# A nanobody against the RNA polymerase alpha subunit

The nanobody covered a largely helical surface of the DNA-directed RNA polymerase subunit alpha from Planctomycetota, where glutamates and arginines bordered a hydrophobic patch.

Target: MARTRIPLDQQWVAEQKKTRMLASAVAELELDVRTVNGLEEAGVLYVSELIELTRAELDRIPNFGSKSVERIIQVLGEHGLALRSSWSSPAR

Starting nanobody: QVQLVESGGGLVQAGDSLRLSCAASGRFFDVFPYGWFRQALGKEREFVAVISSDGGRTYYTDSVKGRFTISRDNAKNTVYLQMNSLKPEDTAVYYCARLRRRSLRGYDDPSSYSYWGQGTQVTVSS

This is the structural model for those sequences.
């Protein structure tokens, strides 16, 4: 006797995970406490806000070193997300 | 943390003008658009005006077009609402808010905004 399974739509599952991550607070990312505090103090509380920044804009946060920014980029990439590209078309 | 502090409200007579200010703290004032909403007693919060991050685009609810002007000064981290020809129906608590995104998509929906001020009361007597 065989059980028929309907395959999950892998694209749909990935999009749901991304949607949940965008709604998450930056404190829920695997970042050190100093990095999270810096983001929150600068007015970046949600992942959806974080991805609106370019790397150059993120570098404006005081006391952020390049390692903090690189860690943010790495963690976002693990969730299929990225910072805004500086050469991307402007928002319309 | 981002804090938005409104000021400039008060009691005025119909036909008067007021200028509201919204002082924003934090590092990214120049990145995000800002808007004004208002809430009259017993009513839901409603959109008034929005301004893009560079100040180049603005939108207004129909009832204030031609009377209200939103502006911003990125050097002072401040958003303004110049309210001319005030009417009793403009009576409300006015709130400043920051959009979650740098585009103006969803500008008339309160759920599109991440930070809100405490509000300033504007009362227009007839």
């Amino acid at each position: 006797m065989a059980r028929t399974r309907i395959p999950l739509d892998q694209q749909w599952v990935a999009e749901q995970k991304k949607t949940r991550m965008l709604a998450s607070a930056v404190a829920e990312l695997e970042l050190d406490v100093r990095t999270v505090n810096g983001l929150e103090e600068a007015g970046v509380l949600y992942v959806s806000e974080l991805i609106e920044l370019t790397r150059a804009e993120l570098d404006r946060i005081p006391n952020f070193g390049s390692k903090s920014v690189e860690r943010i980029i790495q963690v976002l990439g693990e969730h299929g997300l990225a910072l805004r590209s500086s050469w991307s078309s402007p928002a319309r | 943390q981002v804090q938005l502090v409104e000021s400039g409200g008060g009691l005025v007579q119909a036909g008067d003008s007021l200028r509201l200010s919204c002082a924003a703290s934090g590092r990214f004032f120049d990145v995000f658009p800002y808007g004004w909403f208002r809430q009259a007693l017993g009513k839901e919060r409603e959109f008034v005006a929005v301004i893009s991050s560079d100040g180049g685009r603005t939108y207004y609810t129909d009832s204030v077009k031609g009377r209200f002007t939103i502006s911003r000064d990125n050097a002072k981290n401040t958003v303004y609402l110049q309210m001319n020809s005030l009417k009793p129906e403009d009576t409300a608590v006015y709130y400043c808010a920051r959009l979650r995104r740098r585009s103006l998509r969803g500008y008339d929906d309160p759920s599109s905004y991440s930070y809100w001020g405490q509000g300033t009361q504007v009362t227009v007597s007839s």

Every structure and outcome here was computed, and none was measured in the laboratory. Each design was compared with its parent, the best design up to that point. Numbering is sequential along each chain, and residues belong to the nanobody unless assigned to the target.

## CDR1 and the hydrophobic patch

Design 1 changed arginine 27 to threonine, serine 53 to aspartate and arginine 57 to glutamate. It was predicted to bind better and became the parent. Thr27 kept the backbone hydrogen bonds to target Ala42 and Arg60 but lost packing against target Pro62. Position 57 released target Arg92, and position 53 still made no steady contact. These contacts did not explain the gain.

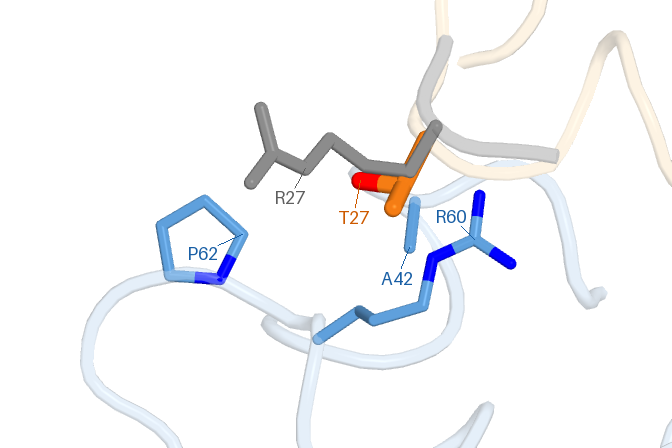
Arginine 27 (gray) to threonine (orange), with target Ala42, Arg60 and Pro62 (blue). Only one of the repeated predictions is pictured each time, with dashes for its possible hydrogen bonds; some don't hold up in repeat predictions, and the text doesn't count them.

Design 2, phenylalanine 28 to tryptophan with arginine 100 to isoleucine, was a far worse binder in the prediction and could not be placed reliably on the target. Phe28 had nestled among target Ala42, Val44, Leu53 and Ile61, perhaps too tight a space for tryptophan. Arg100 had only grazed the surface.

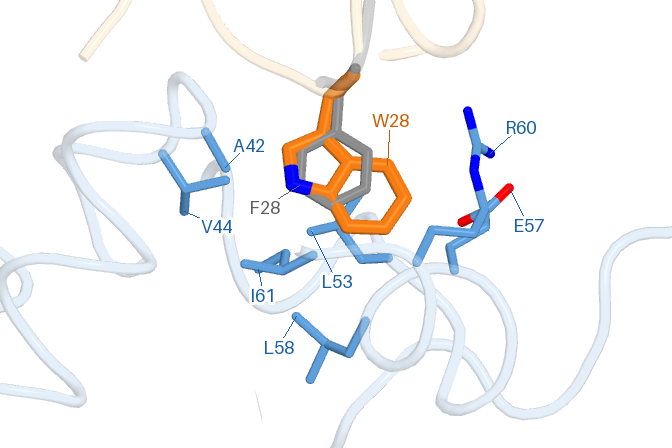
Phenylalanine 28 to tryptophan, overlaid on the parent's pose near target Ala42, Leu53 and Ile61.

## The charged rim and neighboring contacts

In design 3, arginine 100 to phenylalanine and arginine 102 to asparagine, predicted recognition was far poorer, with no dependable pose. Arg102 had formed a salt bridge with target Glu57 and a hydrogen bond to the backbone of target Glu52. Short, neutral asparagine could not supply that salt bridge.

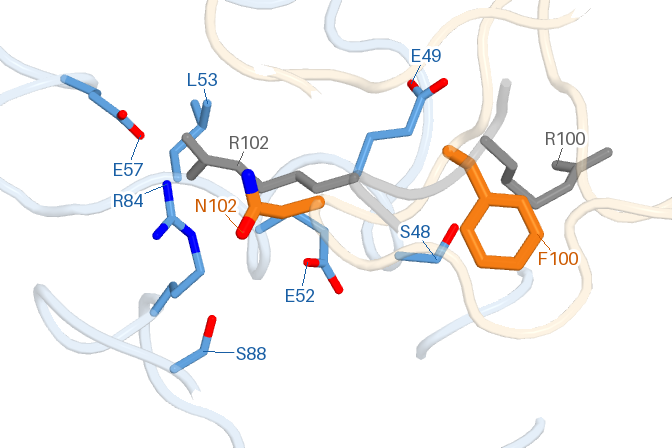
Arginine 102 to asparagine and arginine 100 to phenylalanine, near target Glu49, Glu52 and Glu57.

Design 4 changed glycine 26 to alanine, phenylalanine 32 to leucine and arginine 101 to asparagine. It was predicted to bind worse, and its placement was uncertain. Phe32 had covered target Glu52 and Leu53, while Arg101 had paired with that glutamate. Losing either the ring or the charge may have mattered.

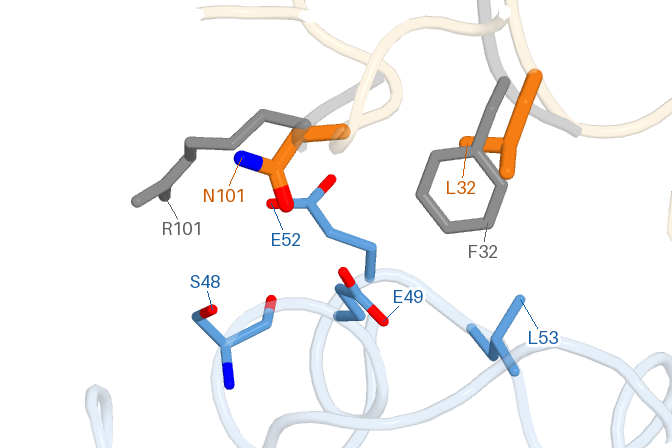
Arginine 101 to asparagine and phenylalanine 32 to leucine, near target Glu52 and Leu53.

Design 5, threonine 27 to arginine with phenylalanine 28 to leucine, was a worse binder by prediction, with no settled pose. It reversed one replacement from design 1 and shrank the side chain in the target's hydrophobic patch, so the two effects could not be separated.

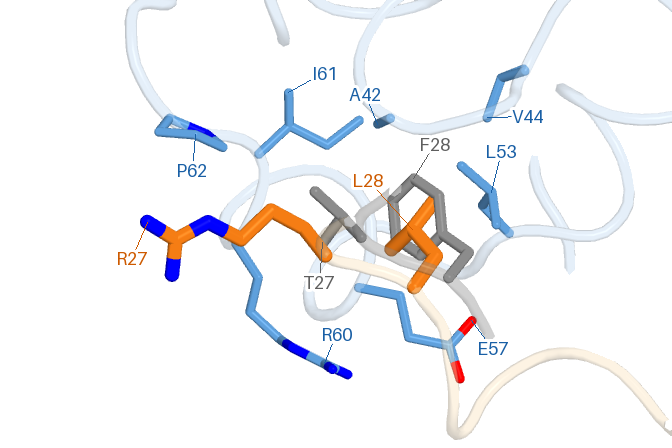
Phenylalanine 28 to leucine and threonine 27 to arginine, near target Ala42, Leu53 and Pro62.

With aspartate 30 to tyrosine, arginine 101 to lysine and tyrosine 115 to asparagine, design 6 showed poorer predicted recognition and no reliable pose. Lysine preserved a charge, but Asp30's salt bridge to target Arg60 was forfeited, as was the ring that had rested on target Leu45 and Glu49.

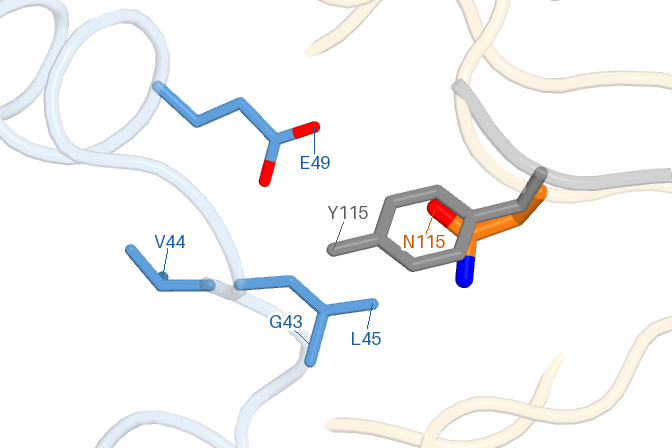
Tyrosine 115 to asparagine, near target Gly43, Leu45 and Glu49.

Design 7 changed valine 31 to alanine, arginine 102 to lysine and serine 114 to asparagine. It was predicted to bind far worse, in no clear orientation. Val31 had made little contact, while Ser114 had hydrogen-bonded to target Glu49. Lysine, lacking arginine's branched tip, may have been unable to engage target Glu52 and Glu57 together.

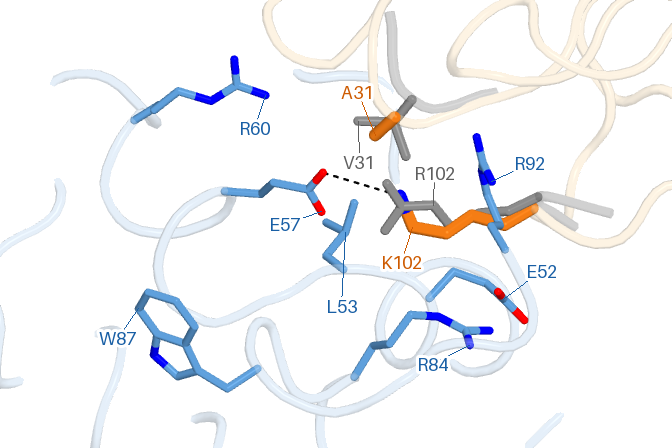
Arginine 102 to lysine and valine 31 to alanine, near target Glu52, Leu53 and Glu57.

Design 8, glycine 26 to tyrosine with arginine 102 to valine, gave a worse predicted binder and an unresolved pose. Gly26 had only brushed target Ala42. Valine could neither pair with target Glu57 nor donate a side-chain hydrogen bond, again suggesting a need for arginine.

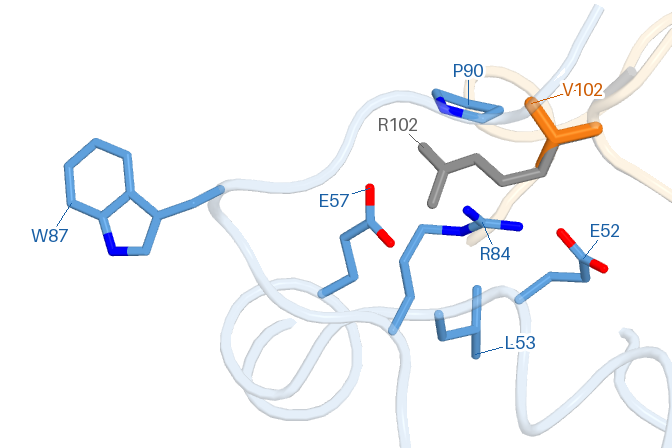
Arginine 102 to valine, near target Glu52, Glu57 and Arg84.

In design 9, aspartate 53 to leucine and arginine 98 to tyrosine, modelled recognition was poorer and the pose uncertain. Asp53 had made no lasting contact. The likelier cause was losing Arg98, which had linked target Glu49 and the backbone of target Gly43.

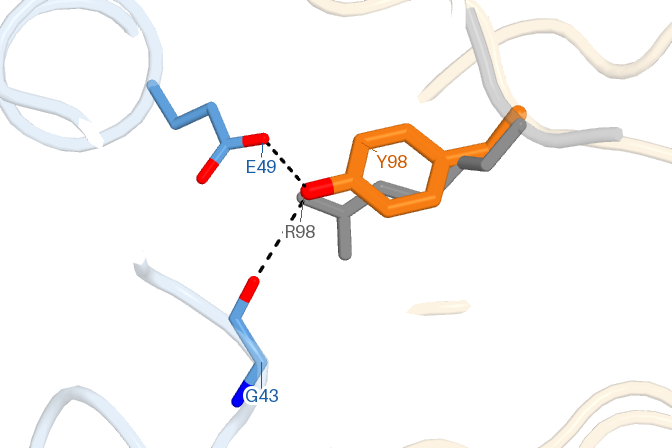
Arginine 98 to tyrosine, near target Gly43 and Glu49.

Design 10 combined threonine 27 to arginine, phenylalanine 28 to leucine and serine 114 to asparagine. It was predicted to bind far worse. It differed from design 5 only at position 114, suggesting that asparagine suited target Glu49 less than serine did, though neither design had a trustworthy pose.

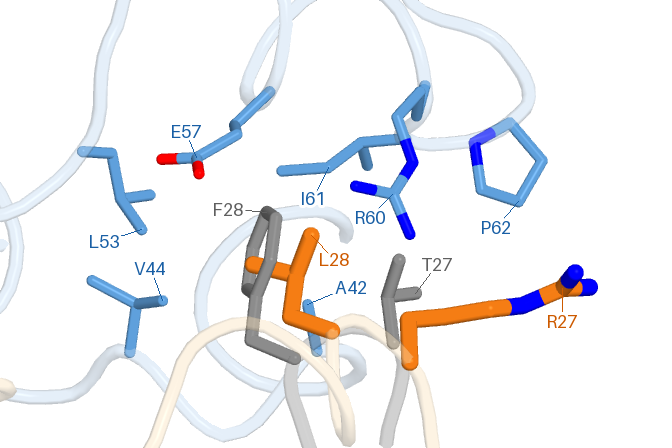
Phenylalanine 28 to leucine and threonine 27 to arginine, near target Ala42, Ile61 and Pro62.

## Where CDR1 and CDR3 met the target together

Design 11, glycine 26 to tyrosine with serine 103 to glutamate, was a better predicted binder and became the parent. Tyr26 lay against target Gly43. Unlike serine, Glu103 reached the target, pairing with its Arg84 and touching its Trp87. These gains apparently outweighed Glu103's closeness to target Glu52, Arg101's to target Arg84, and the loss of some contacts from Phe32, Ser114 and Tyr115.

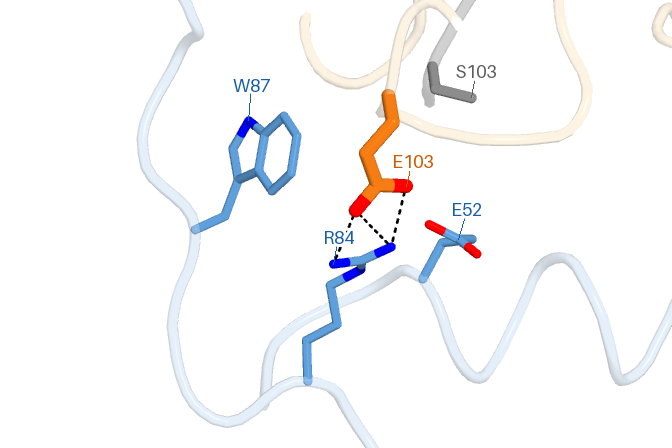
Serine 103 to glutamate, near target Glu52, Arg84 and Trp87.

In design 12, phenylalanine 28 to leucine, phenylalanine 32 to tryptophan and arginine 101 to histidine, predicted recognition improved, and all three were carried forward. Leu28 covered less of the patch but gained a backbone hydrogen bond to target Ala42, while Thr27 and Arg102 lost contacts. Trp32 extended onto target Glu49, and His101 held target Glu52 by a hydrogen bond instead of a salt bridge. Leucine's effect therefore seemed to depend on its companions.

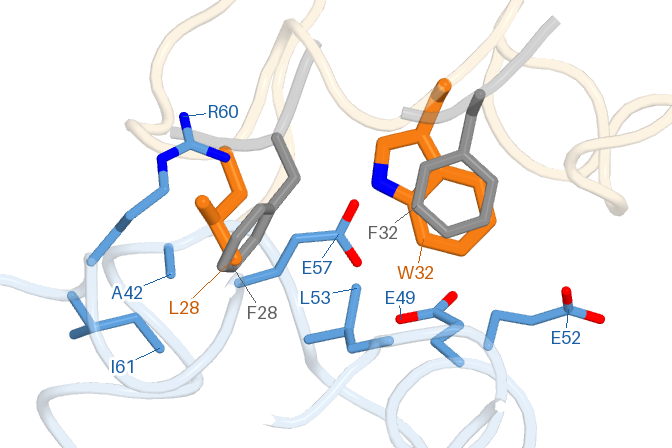
Phenylalanine 28 to leucine and phenylalanine 32 to tryptophan, near target Ala42, Glu49 and Leu53.

Design 13 changed aspartate 54 to serine and histidine 101 to arginine. It was predicted to bind better and became the parent. Position 54 stayed clear of the target, so the restored salt bridge between Arg101 and target Glu52 was the more plausible cause.

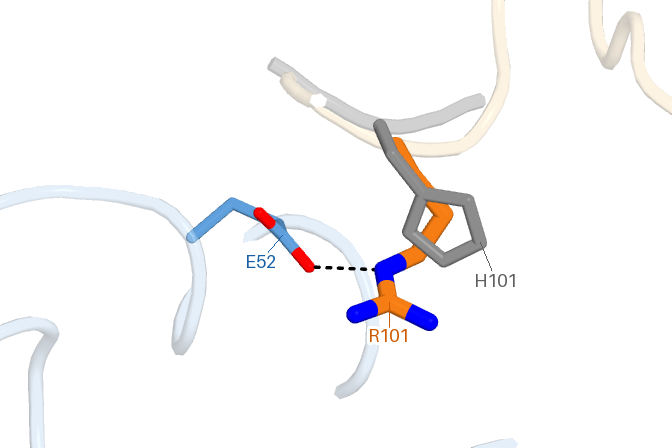
Histidine 101 to arginine, beside target Glu52.

Design 14, leucine 28 to tyrosine, valine 31 to phenylalanine and tyrosine 115 to arginine, gave a far worse predicted binder. Tyr28 shifted toward target Glu41 and Pro62, while Phe31 took over packing on target Leu53 and Ile61. The larger rings apparently displaced CDR1, which lost its backbone hydrogen bonds and Asp30's salt bridge. Pairing Arg115 with target Glu49 did not compensate.

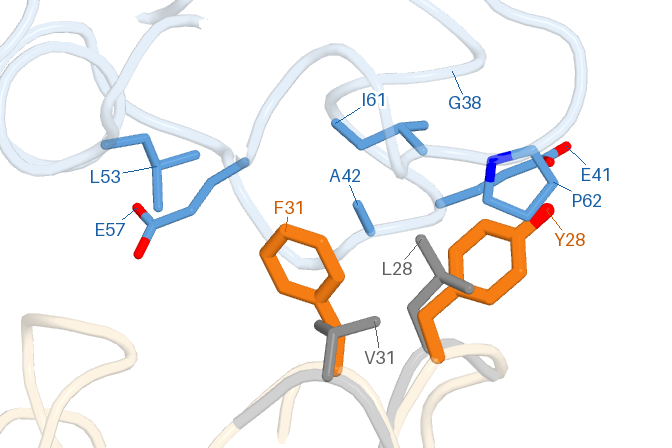
Leucine 28 to tyrosine and valine 31 to phenylalanine, with the parent overlaid on the new pose near target Ala42, Leu53 and Ile61.

With leucine 28 to aspartate, aspartate 30 to proline and tyrosine 115 to tryptophan, design 15 showed far poorer predicted recognition and no credible pose. Aspartate introduced charge where leucine had met hydrophobic residues, proline could not pair with target Arg60, and tryptophan lacked tyrosine's hydroxyl for target Glu49. Any of these could have contributed.

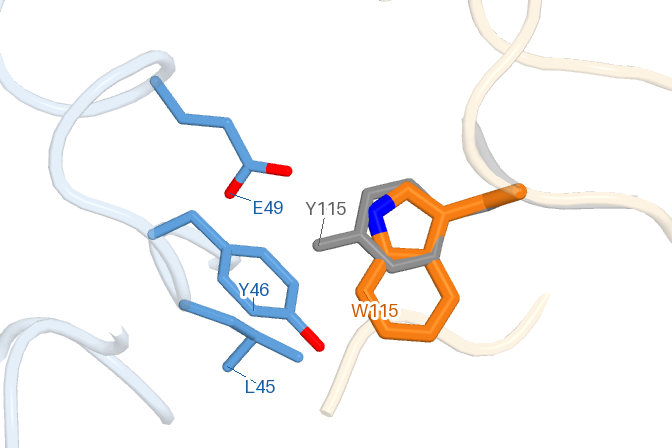
Tyrosine 115 to tryptophan, overlaid on the parent's pose near target Leu45, Tyr46 and Glu49.

Design 16 changed glutamate 103 to glutamine and tyrosine 115 to asparagine, and was predicted to bind far worse. Neutral Gln103 let go of target Arg84. Asn115 scarcely reached target Leu45 and lost the hydrogen bond to target Glu49. CDR1's backbone hydrogen bonds also disappeared, suggesting that the loops supported each other.

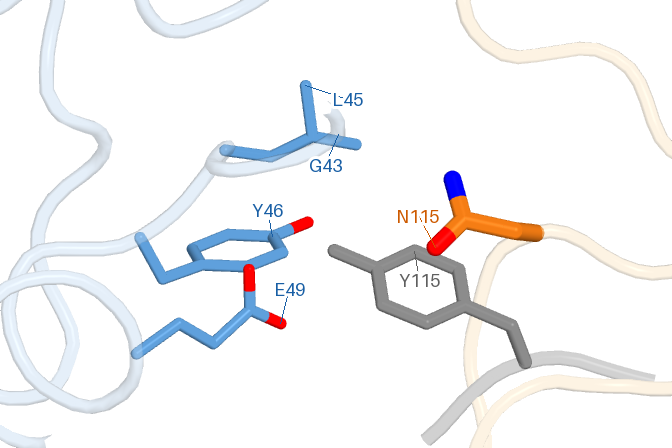
Tyrosine 115 to asparagine, near target Gly43, Leu45 and Glu49.

## The start of CDR1

Design 17, tyrosine 26 to glycine, threonine 27 to arginine and tyrosine 107 to arginine, was a far worse binder in the prediction. Gly26 gave up packing on target Ala42 and Gly43. Arg27 touched target Pro62, but the backbone hydrogen bonds to target Glu41 and Ala42 were lost. Position 107 remained without steady contact.

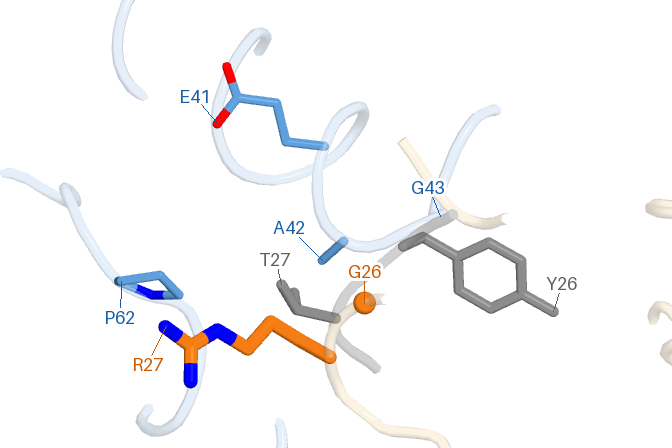
Threonine 27 to arginine and tyrosine 26 to glycine, near target Glu41, Ala42 and Pro62.

In design 18, tyrosine 26 to glycine and threonine 27 to glycine, predicted recognition was far poorer. Both glycines merely skimmed the target, and the same backbone hydrogen bonds broke, although Gln1 gained one to target Glu40. Adjacent glycines probably left the loop too flexible.

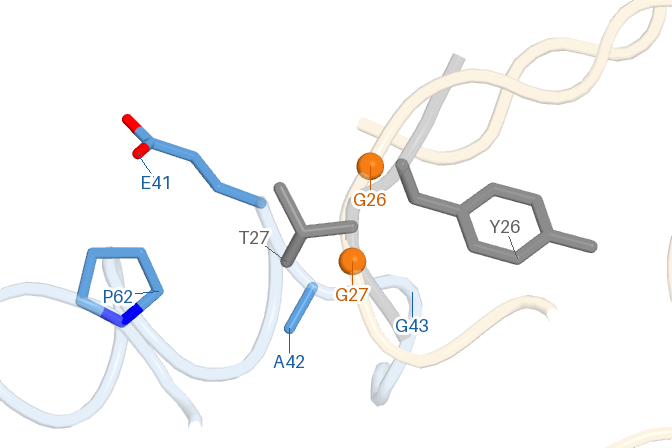
Threonine 27 to glycine and tyrosine 26 to glycine, near target Glu41, Ala42 and Gly43.

## What the surface favored

Design 13 was the best overall, with a confidently modelled interface and far better predicted binding than the start. It carried Tyr26, Thr27, Leu28, Trp32, Asp53, Ser54, Glu57 and Glu103 as replacements.

Final nanobody: QVQLVESGGGLVQAGDSLRLSCAASYTLFDVWPYGWFRQALGKEREFVAVISDSGGETYYTDSVKGRFTISRDNAKNTVYLQMNSLKPEDTAVYYCARLRRRELRGYDDPSSYSYWGQGTQVTVSS

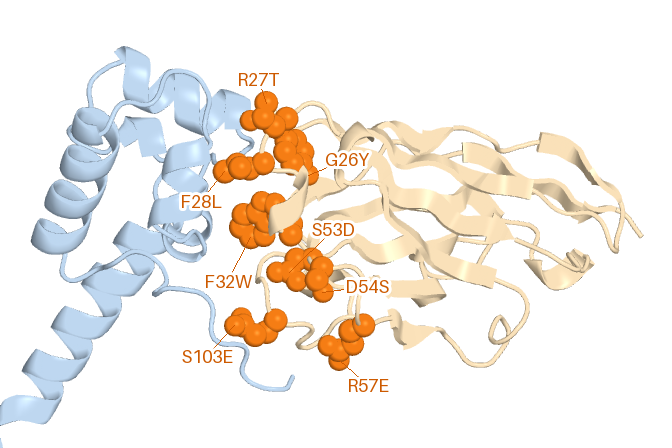
The final complex, with the target pale blue, the nanobody pale orange and changed side chains as orange spheres.

The predictions favored a CDR1 whose backbone bonded to target Glu41 and Ala42, with Tyr26 and Thr27 alongside and a moderately sized hydrophobic residue, Leu28, against target Leu53 and Ile61. Compact Val31 and aromatic Trp32 completed that packing, and Tyr115 offered a ring to target Leu45 and a hydroxyl to target Glu49.

Around the rim, they favored complementary charges: Arg98, Arg101 and Arg102 for target Glu49, Glu52 and Glu57, and Asp30 and Glu103 for target Arg60 and Arg84.

They disfavored designs with tryptophan, tyrosine or aspartate at position 28, paired glycines at 26 and 27, or replacements of Arg98, Arg102 or Tyr115. Because replacements were made in groups, each preference remained an inference.